Side-chain swaps in a minibinder against HmoA

The surface that this binder covered on the heme-degrading monooxygenase HmoA combined a helical stretch, a neighbouring strand and the loop between them. The binder was an 83-residue protein with three helices, and each mutant was made from the running best and compared with it. All structures and changes in binding described here were computed, not measured.

Target sequence: MVTVGMYYDVIPEKTTLFTAKFQEVIELMKTIEGHKSSFLYQRVDDPHSFAVLSEWSDQQAFLDFIRSDTFRQVTTWGREQILRSMPKHKIYPRSEDLGRPS

Starting binder sequence: GYTREELLLEIAQYAWNLAIGGANGLYNEEMDREMRRLVDLFRQVSEDDREEAREMAEEFADMAEDAGNDFMARQFRRERRSL

Backbone model:
């Protein structure tokens, strides 16, 4: 089980466009093998800051999705000039701290 | 040091973040640092698995082009040709 956090800082005037684009992506993800859940969160004290938290069966399932032609087709929303800072990500493997390879 | 799955996942996430950030006109020192980090991680894959690296470079170039990030698209086409 892998949890992926994606963090977006949206131009205030483009918040509705961003949430519409995310809804397209989450509907697509419901059809993907290994996808467990995805939720969009909005920061209470900064309502133009969003987090998307997704759970996947394993790292490979998520990797296969974001490398797919299907996902690539929905990413063309990047041309919409929606963001005001670079996206950030964080990946949470719960049991990986003890087995770190060199 | 990353496991192979961790490395590939980080590469894919950085590639996505950079493609979108650059397409949104967020070109700055932070983007330059992130691009250098991505290329460094990508080259670790290419040392271990050239076929995987060729596939990823093509995918990332196409993704960047579709997002409107021509700078990133050219970078990964260059990386692809060097493999």
């Amino acid at each position: 089980m892998v949890t992926v956090g994606m963090y977006y800082d949206v131009i205030p005037e483009k918040t509705t466009l961003f949430t519409a684009k995310f809804q397209e992506v989450i509907e697509l993800m419901k059809t993907i093998e290994g996808h467990k859940s995805s939720f969009l969160y909005q920061r209470v004290d900064d309502p133009h800051s969003f987090a998307v938290l997704s759970e996947w069966s394993d790292q490979q399932a998520f990797l296969d999705f974001i490398r797919s032609d299907t996902f690539r087709q929905v990413t063309t929303w990047g041309r919409e000039q929606i963001l005001r800072s670079m996206p950030k990500h964080k990946i949470y493997p719960r049991s990986e701290d003890l087995g770190r390879p060199s | 040091g990353y496991t192979r799955e961790e490395l590939l996942l980080e590469i894919a996430q950085y590639a996505w973040n950079l493609a979108i950030g650059g397409a949104n006109g967020l070109y700055n020192e932070e983007m330059d640092r992130e691009m250098r980090r991505l290329v460094d991680l990508f080259r670790q894959v290419s040392e271990d698995d050239r076929e995987e690296a060729r596939e990823m470079a093509e995918e990332f170039a196409d993704m960047a082009e579709d997002a409107g990030n021509d700078f990133m698209a050219r970078q990964f086409r260059r990386e692809r040709r060097s493999l």

The first mutant had aspartate in place of Leu8, a residue of the binder's first helix that rested against target Leu63. With this swap, the binder's predicted hold on the target loosened. The mutant could not be placed reliably on HmoA, perhaps because a charged group is costly to bury against a leucine. The starting design remained the running best.

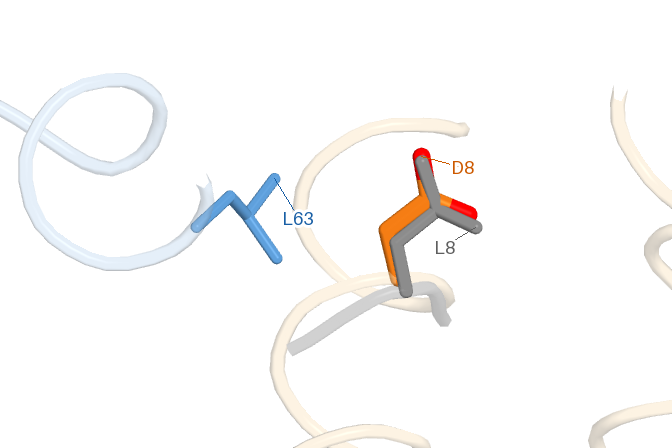
Aspartate in place of binder Leu8 near target Leu63, with the old side chain gray, the new one orange and target residues blue. These views use one predicted model apiece and draw its polar contacts as dashes; some don't hold up in repeat predictions, and the text doesn't count them.

Next came threonine in place of binder Leu9, which touched target Gln59, Phe62, Leu63 and Ile91. The swap made predicted binding stronger and was carried forward. Threonine kept only the contacts with Gln59 and Phe62, so added contact did not explain the gain. A smaller, partly polar side chain may simply have fitted this spot more comfortably.

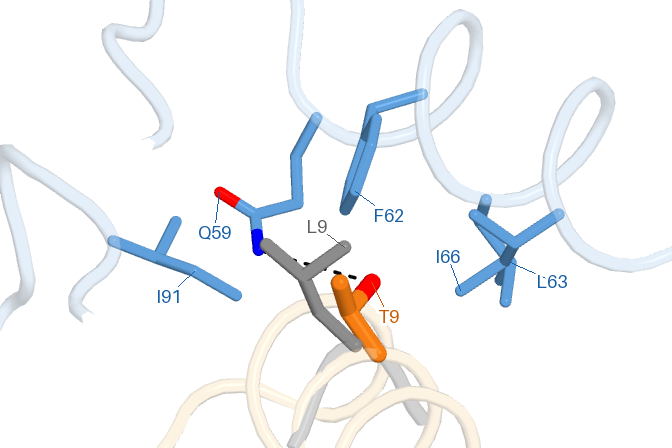
Threonine in place of binder Leu9, with target Gln59, Phe62, Leu63, Ile66 and Ile91.

In the binder's third helix, lysine was put in place of Phe60, which only grazed target Ile66. This mutant was predicted to be a far weaker binder than the running best, and it had no well-defined position on the target. Since phenylalanine offered so little direct contact, it may have served mainly to support the binder's own hydrophobic core, a job poorly suited to lysine.

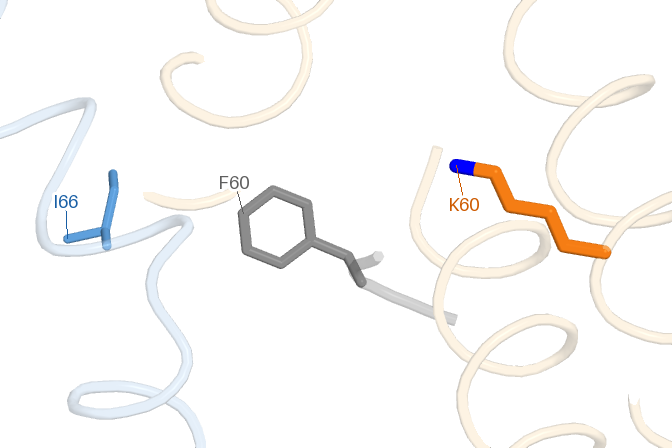
Lysine in place of binder Phe60, overlaid on the earlier design's pose beside target Ile66.

Another third-helix mutant had aspartate in place of Glu59, which formed a salt bridge with target Arg67. The predicted outcome was a loss of affinity. The salt bridge survived, although binder Glu5 lost contact with target Gln59. Aspartate is one carbon shorter than glutamate, and reaching the arginine may have required an unfavorable shift of the binder.

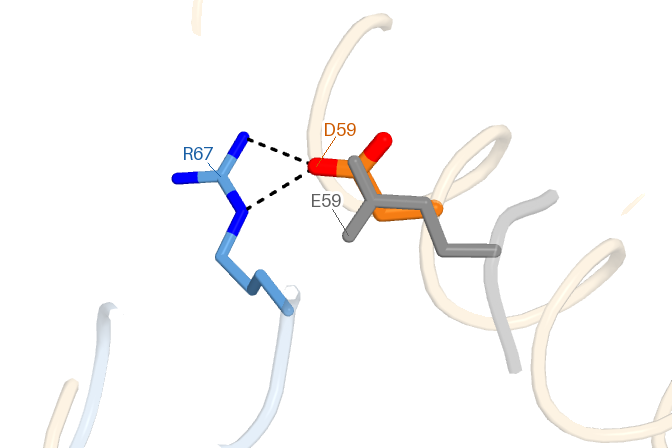
Aspartate in place of binder Glu59, with target Arg67.

Three swaps then came together in the binder: tyrosine in place of Gln13, leucine in place of Ala23 and threonine in place of Asn28. Gln13, in the first helix, lay against target Met6 and His89. In the following loop, the backbone of Ala23 hydrogen-bonded to target Gln81, and Asn28 touched target Met86. Put simply, the mutant was expected to stick about as tightly as before, and it was not kept.

Tyrosine added contact with target Lys88 and hydrogen bonds to the backbone of Lys88 and His89, leucine kept the bond to Gln81, and threonine made no lasting contact. Elsewhere, new contacts included a hydrogen bond from binder Arg4 to target Gln60, but binder Asn17 lost its bond to His89, and Asn24 its bonds to the backbone of target Ile82 and Leu83. Gains and losses may have cancelled, though the swaps could not be judged separately.

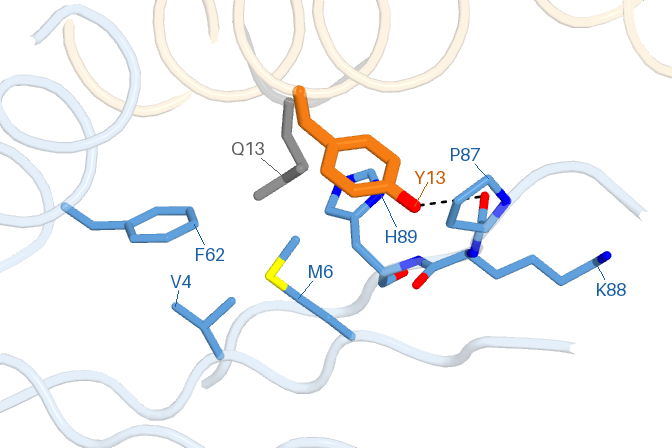
Tyrosine in place of binder Gln13, with target residues including Met6, Lys88 and His89.

Glutamine was tried in place of Met63, a third-helix residue that leaned on target Phe71. With glutamine there, the binder's modelled grip loosened. The new side chain hydrogen-bonded to the backbone of target Ile66 but no longer lay against the aromatic ring. The polar bond apparently did not repay the loss of hydrophobic packing.

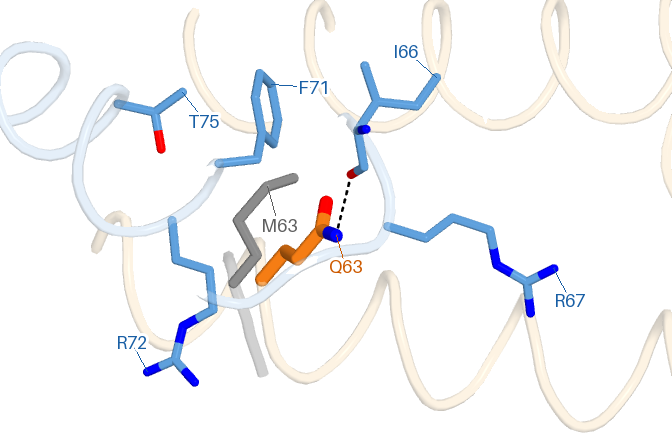
Glutamine in place of binder Met63, with target residues including Ile66, Phe71 and Arg72.

The next mutant had leucine in place of Asn17, which reached from the first helix to touch target Pro87 and hydrogen-bond to His89. This made computed binding weaker. Leucine nestled against target Pro87, Lys88 and His89, while binder Gln13 gained contact with target Phe62 and binder Glu30 a salt bridge with Lys88. A leucine side chain cannot form hydrogen bonds, however, and the missing bond probably outweighed these additions.

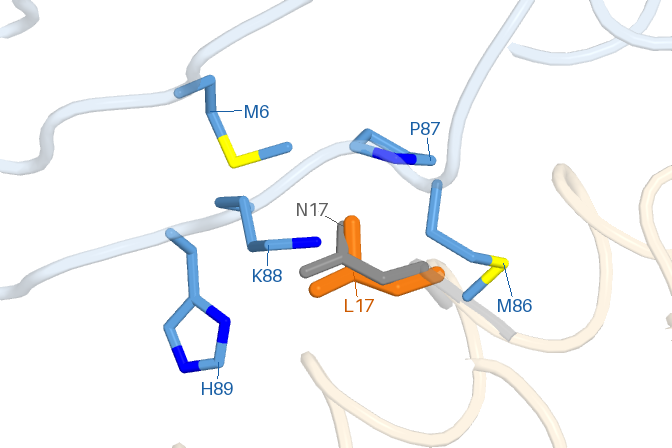
Leucine in place of binder Asn17, with target residues including Pro87, Lys88 and His89.

One mutant combined tryptophan in place of Asn24, tyrosine in place of Glu59 and tyrosine in place of Gly68. The binder's loop residue Asn24 hydrogen-bonded to the backbone of target Gly78, Ile82 and Leu83, and touched Gln81 and Leu83. Glu59 paired with target Arg67, and Gly68, also in a loop, brushed target Arg79. The mutant was a far weaker predicted binder than the running best, and no dependable bound arrangement emerged. Three bulky rings may have crowded the interface or disturbed the fold, but no single swap could be blamed.

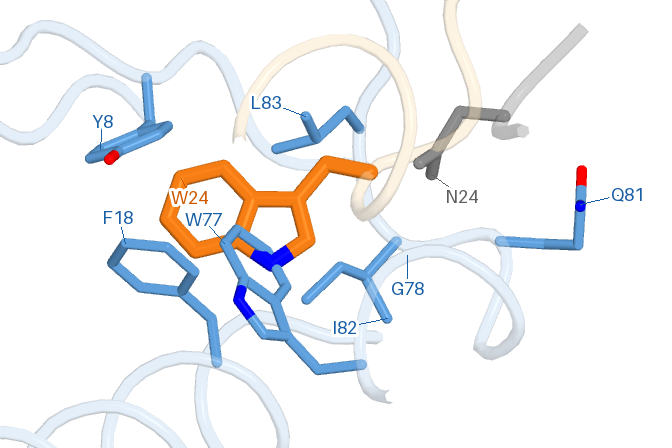
Tryptophan in place of binder Asn24, overlaid on the earlier design's pose near target Trp77, Gly78, Gln81, Ile82 and Leu83.

In the first helix, arginine was put in place of Glu10, a hydrogen-bond partner of target His89. The prediction was a large loss of affinity, with the binder's placement left uncertain. Arginine cannot accept a hydrogen bond as glutamate does, and its positive charge may also have been repelled by nearby target Arg94.

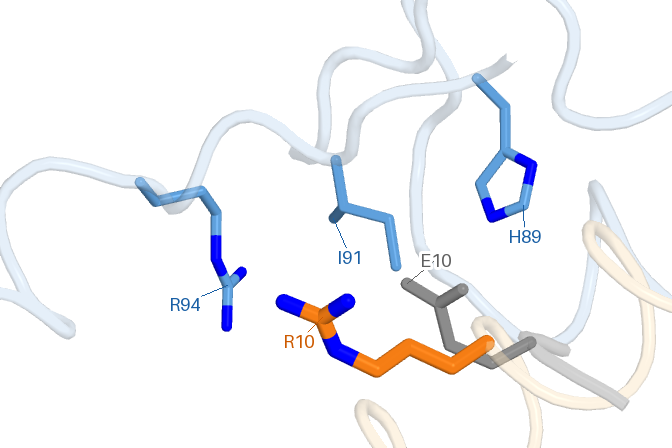
Arginine in place of binder Glu10, with target His89, Ile91 and Arg94.

Glutamine was then tried in place of binder Glu59, the salt-bridge partner of target Arg67. In short, the binder was predicted to stick much as before, and glutamate was retained. Glutamine lay along Arg67 and hydrogen-bonded to its backbone, while binder Glu30 gained a salt bridge with target Lys88. Taken with the aspartate mutant, this suggested that reach mattered more than charge at position 59.

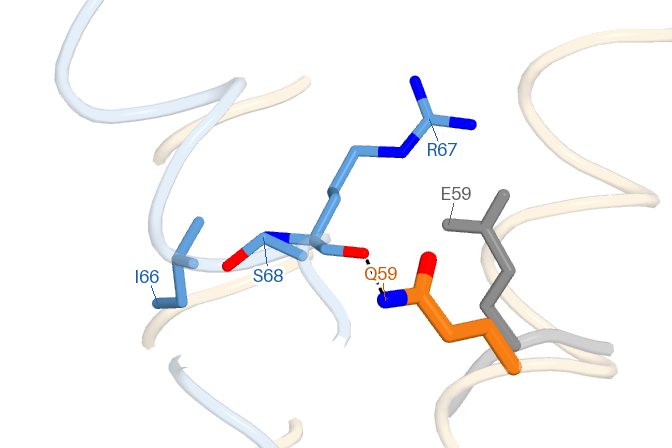
Glutamine in place of binder Glu59, with target Ile66, Arg67 and Ser68.

Another mutant had lysine in place of Leu18, a first-helix residue seated against target Met86. With lysine, the binder's predicted hold loosened greatly. The new side chain scarcely reached the methionine. Its charged tip probably favored water, leaving a hydrophobic patch of the target poorly covered.

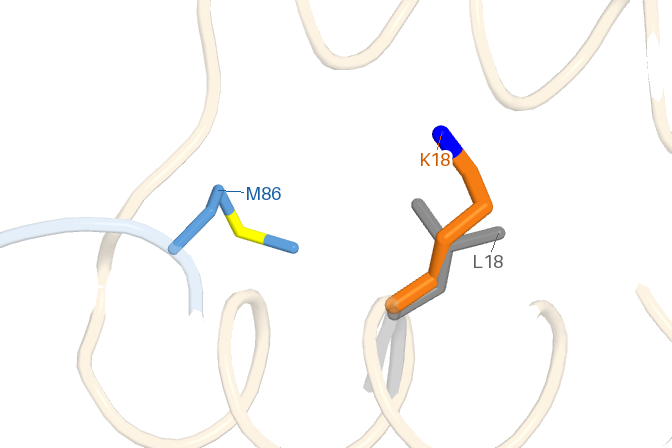
Lysine in place of binder Leu18, with target Met86.

Isoleucine was put in place of Ala23, the binder loop residue whose backbone bonded to target Gln81. The swap made modelled binding weaker. The backbone bond persisted, so the contacts did not explain the result. Isoleucine branches close to the backbone and may have strained the loop, whereas leucine, tried here only alongside other swaps, branches farther out.

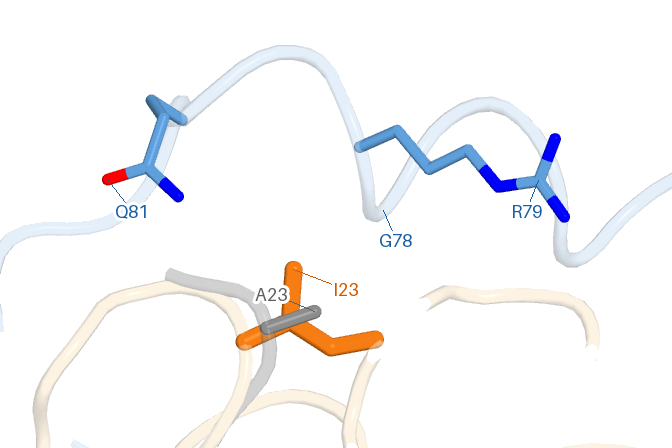
Isoleucine in place of binder Ala23, with target Gly78, Arg79 and Gln81.

In the third helix, glutamate was tried in place of Asp62, which made only glancing contact with target Arg72. This mutant was predicted to be a stronger binder than the running best and took its place. Glutamate formed a salt bridge with Arg72, probably because its extra carbon brought the charge within reach. The backbone of binder Gly1 also gained a hydrogen bond to target Glu96, and binder Glu30 paired with target Lys88.

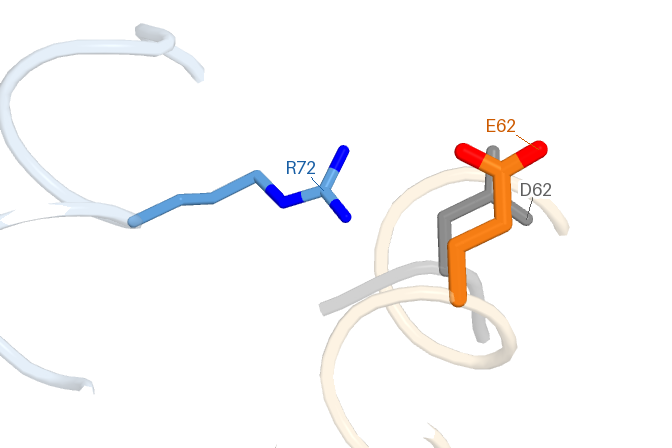
Glutamate in place of binder Asp62, with target Arg72.

The binder, now carrying Thr9 and Glu62, next received tryptophan in place of Leu8, the neighbour of target Leu63. The computed outcome was a loss of affinity. Tryptophan still touched Leu63, but binder Glu5 parted from target Gln60. Since aspartate had also fared worse, the site seemed to call for a side chain both hydrophobic and moderate in size.

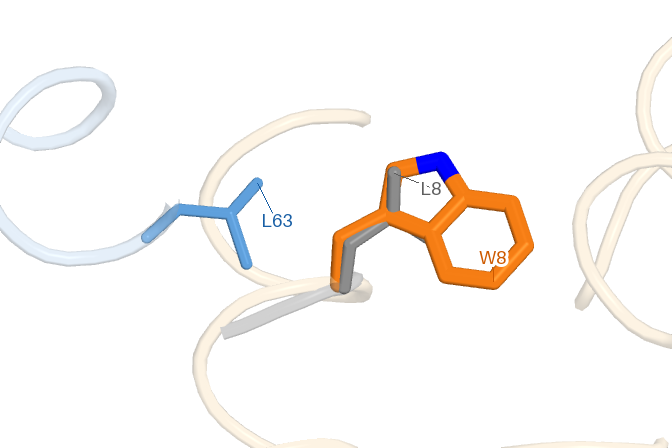
Tryptophan in place of binder Leu8, with target Leu63.

One turn along the same helix, isoleucine was put in place of Ala12, which sat against target Ile66. Simply put, the binder was expected to stick less tightly. Isoleucine kept that contact, and binder Asn28 gained one with target Met86, but binder Gly1, Glu5 and Glu30 lost their respective links to target Glu96, Gln60 and Lys88. The larger side chain may have acted as a wedge, shifting the binder on its target.

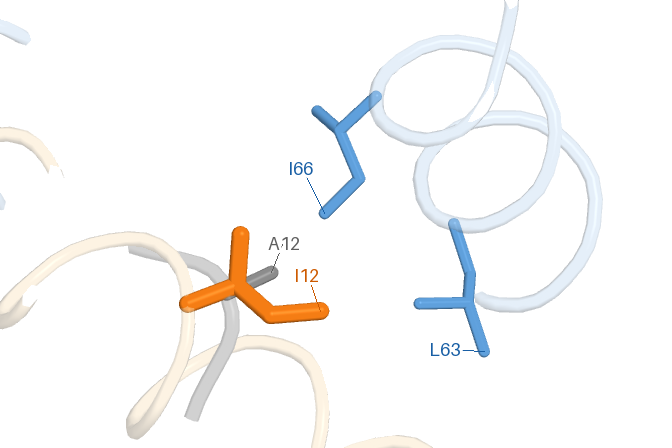
Isoleucine in place of binder Ala12, with target Leu63 and Ile66.

A further mutant carried a swap in each binder helix: threonine in place of Tyr14, asparagine in place of Glu34 and asparagine in place of Ala67. Tyr14 lay against target His89, Glu34 touched target Met86, and Ala67 just skimmed target Arg79. With these swaps, the predicted hold tightened greatly, and all three were carried forward.

Thr14 hardly met His89, and Asn34 stayed against Met86. Asn67 settled against target Thr76 and Gly78 and hydrogen-bonded to the backbone of Trp77 and Gly78. Elsewhere, binder Glu6 gained a salt bridge with target Arg94, and binder Glu10 and Trp16 gained packing against target His89 and Trp77, respectively. Binder Asn24 lost its bonds to the backbone of target Ile82 and Leu83, and binder Leu26 drew away from Leu83. An amide is well suited to pairing with exposed backbone, making Asn67 a plausible contributor, but no mutant isolated its effect.

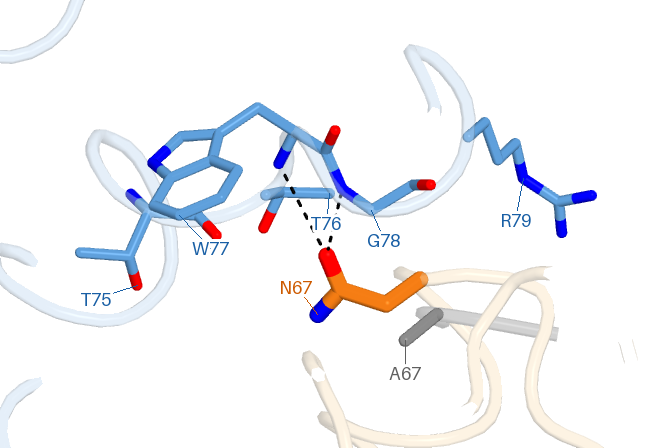
Asparagine in place of binder Ala67, with target Thr75, Thr76, Trp77, Gly78 and Arg79.

Leucine was then put back in place of binder Thr9, which touched target Gln59 and Phe62. The swap made predicted binding weaker, so threonine stayed. Leucine again reached target Leu63 and Ile91, and binder Glu6 and Asn17 gained contacts, but binder Gln13 left target Met6 and Asn67 lost its bond to the backbone of target Trp77. Threonine had thus outranked leucine in two backgrounds, possibly because the smaller residue let the rest of the binder seat better.

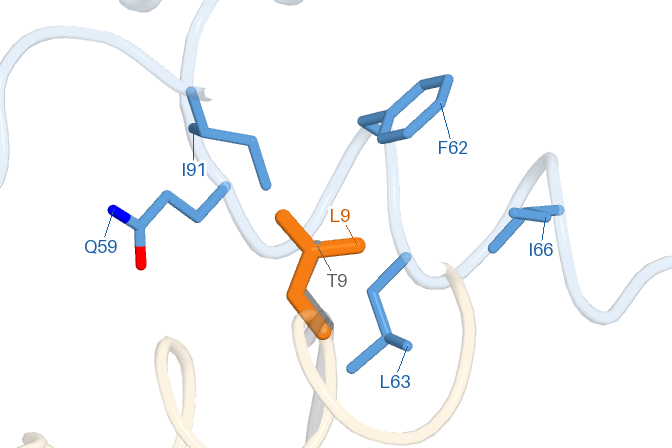
Leucine in place of binder Thr9, with target Gln59, Phe62, Leu63, Ile66 and Ile91.

The best design overall differed from the start by Thr9, Thr14, Asn34, Glu62 and Asn67. It was predicted to bind far more strongly than the starting design, and its interface was modelled with confidence.

Final binder sequence: GYTREELLTEIAQTAWNLAIGGANGLYNEEMDRNMRRLVDLFRQVSEDDREEAREMAEEFAEMAEDNGNDFMARQFRRERRSL

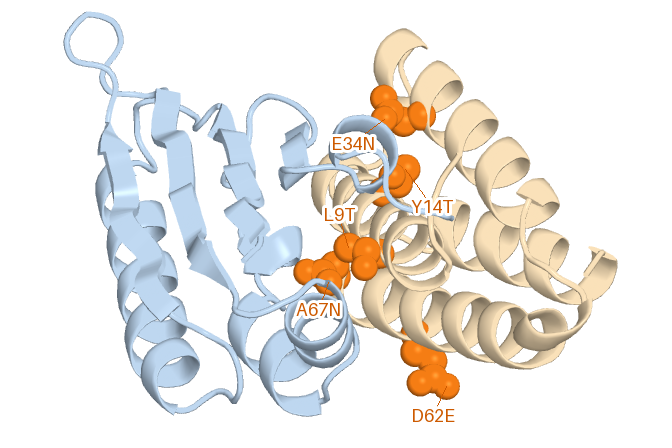
The whole final complex, with the target pale blue, the binder pale orange and the side chains that differ from the start as orange spheres.

The predictions favored a binder whose first helix matched HmoA closely in side-chain size: leucine at position 8 against target Leu63, threonine at 9 against Gln59 and Phe62, alanine at 12 against Ile66, and leucine at 18 against Met86. Binder Trp16, though never varied, lay among target residues including Met6, Phe71 and Trp77. Target His89 was best served by the hydrogen-bonding side chains of binder Glu10 and Asn17.

On the third helix, the predictions favored glutamate or glutamine at 59 to reach target Arg67, glutamate at 62 to reach Arg72, and hydrophobic residues at 60 and 63. Asparagine at 67, facing the target backbone, was favored as part of a set with Thr14 and Asn34. The swaps to avoid were those that put charge at 8, 18 or 60, reversed it at 10, removed the hydrogen bond at 17, shortened 59, made 63 polar, added bulk at 8, 9 or 12, or placed isoleucine at 23.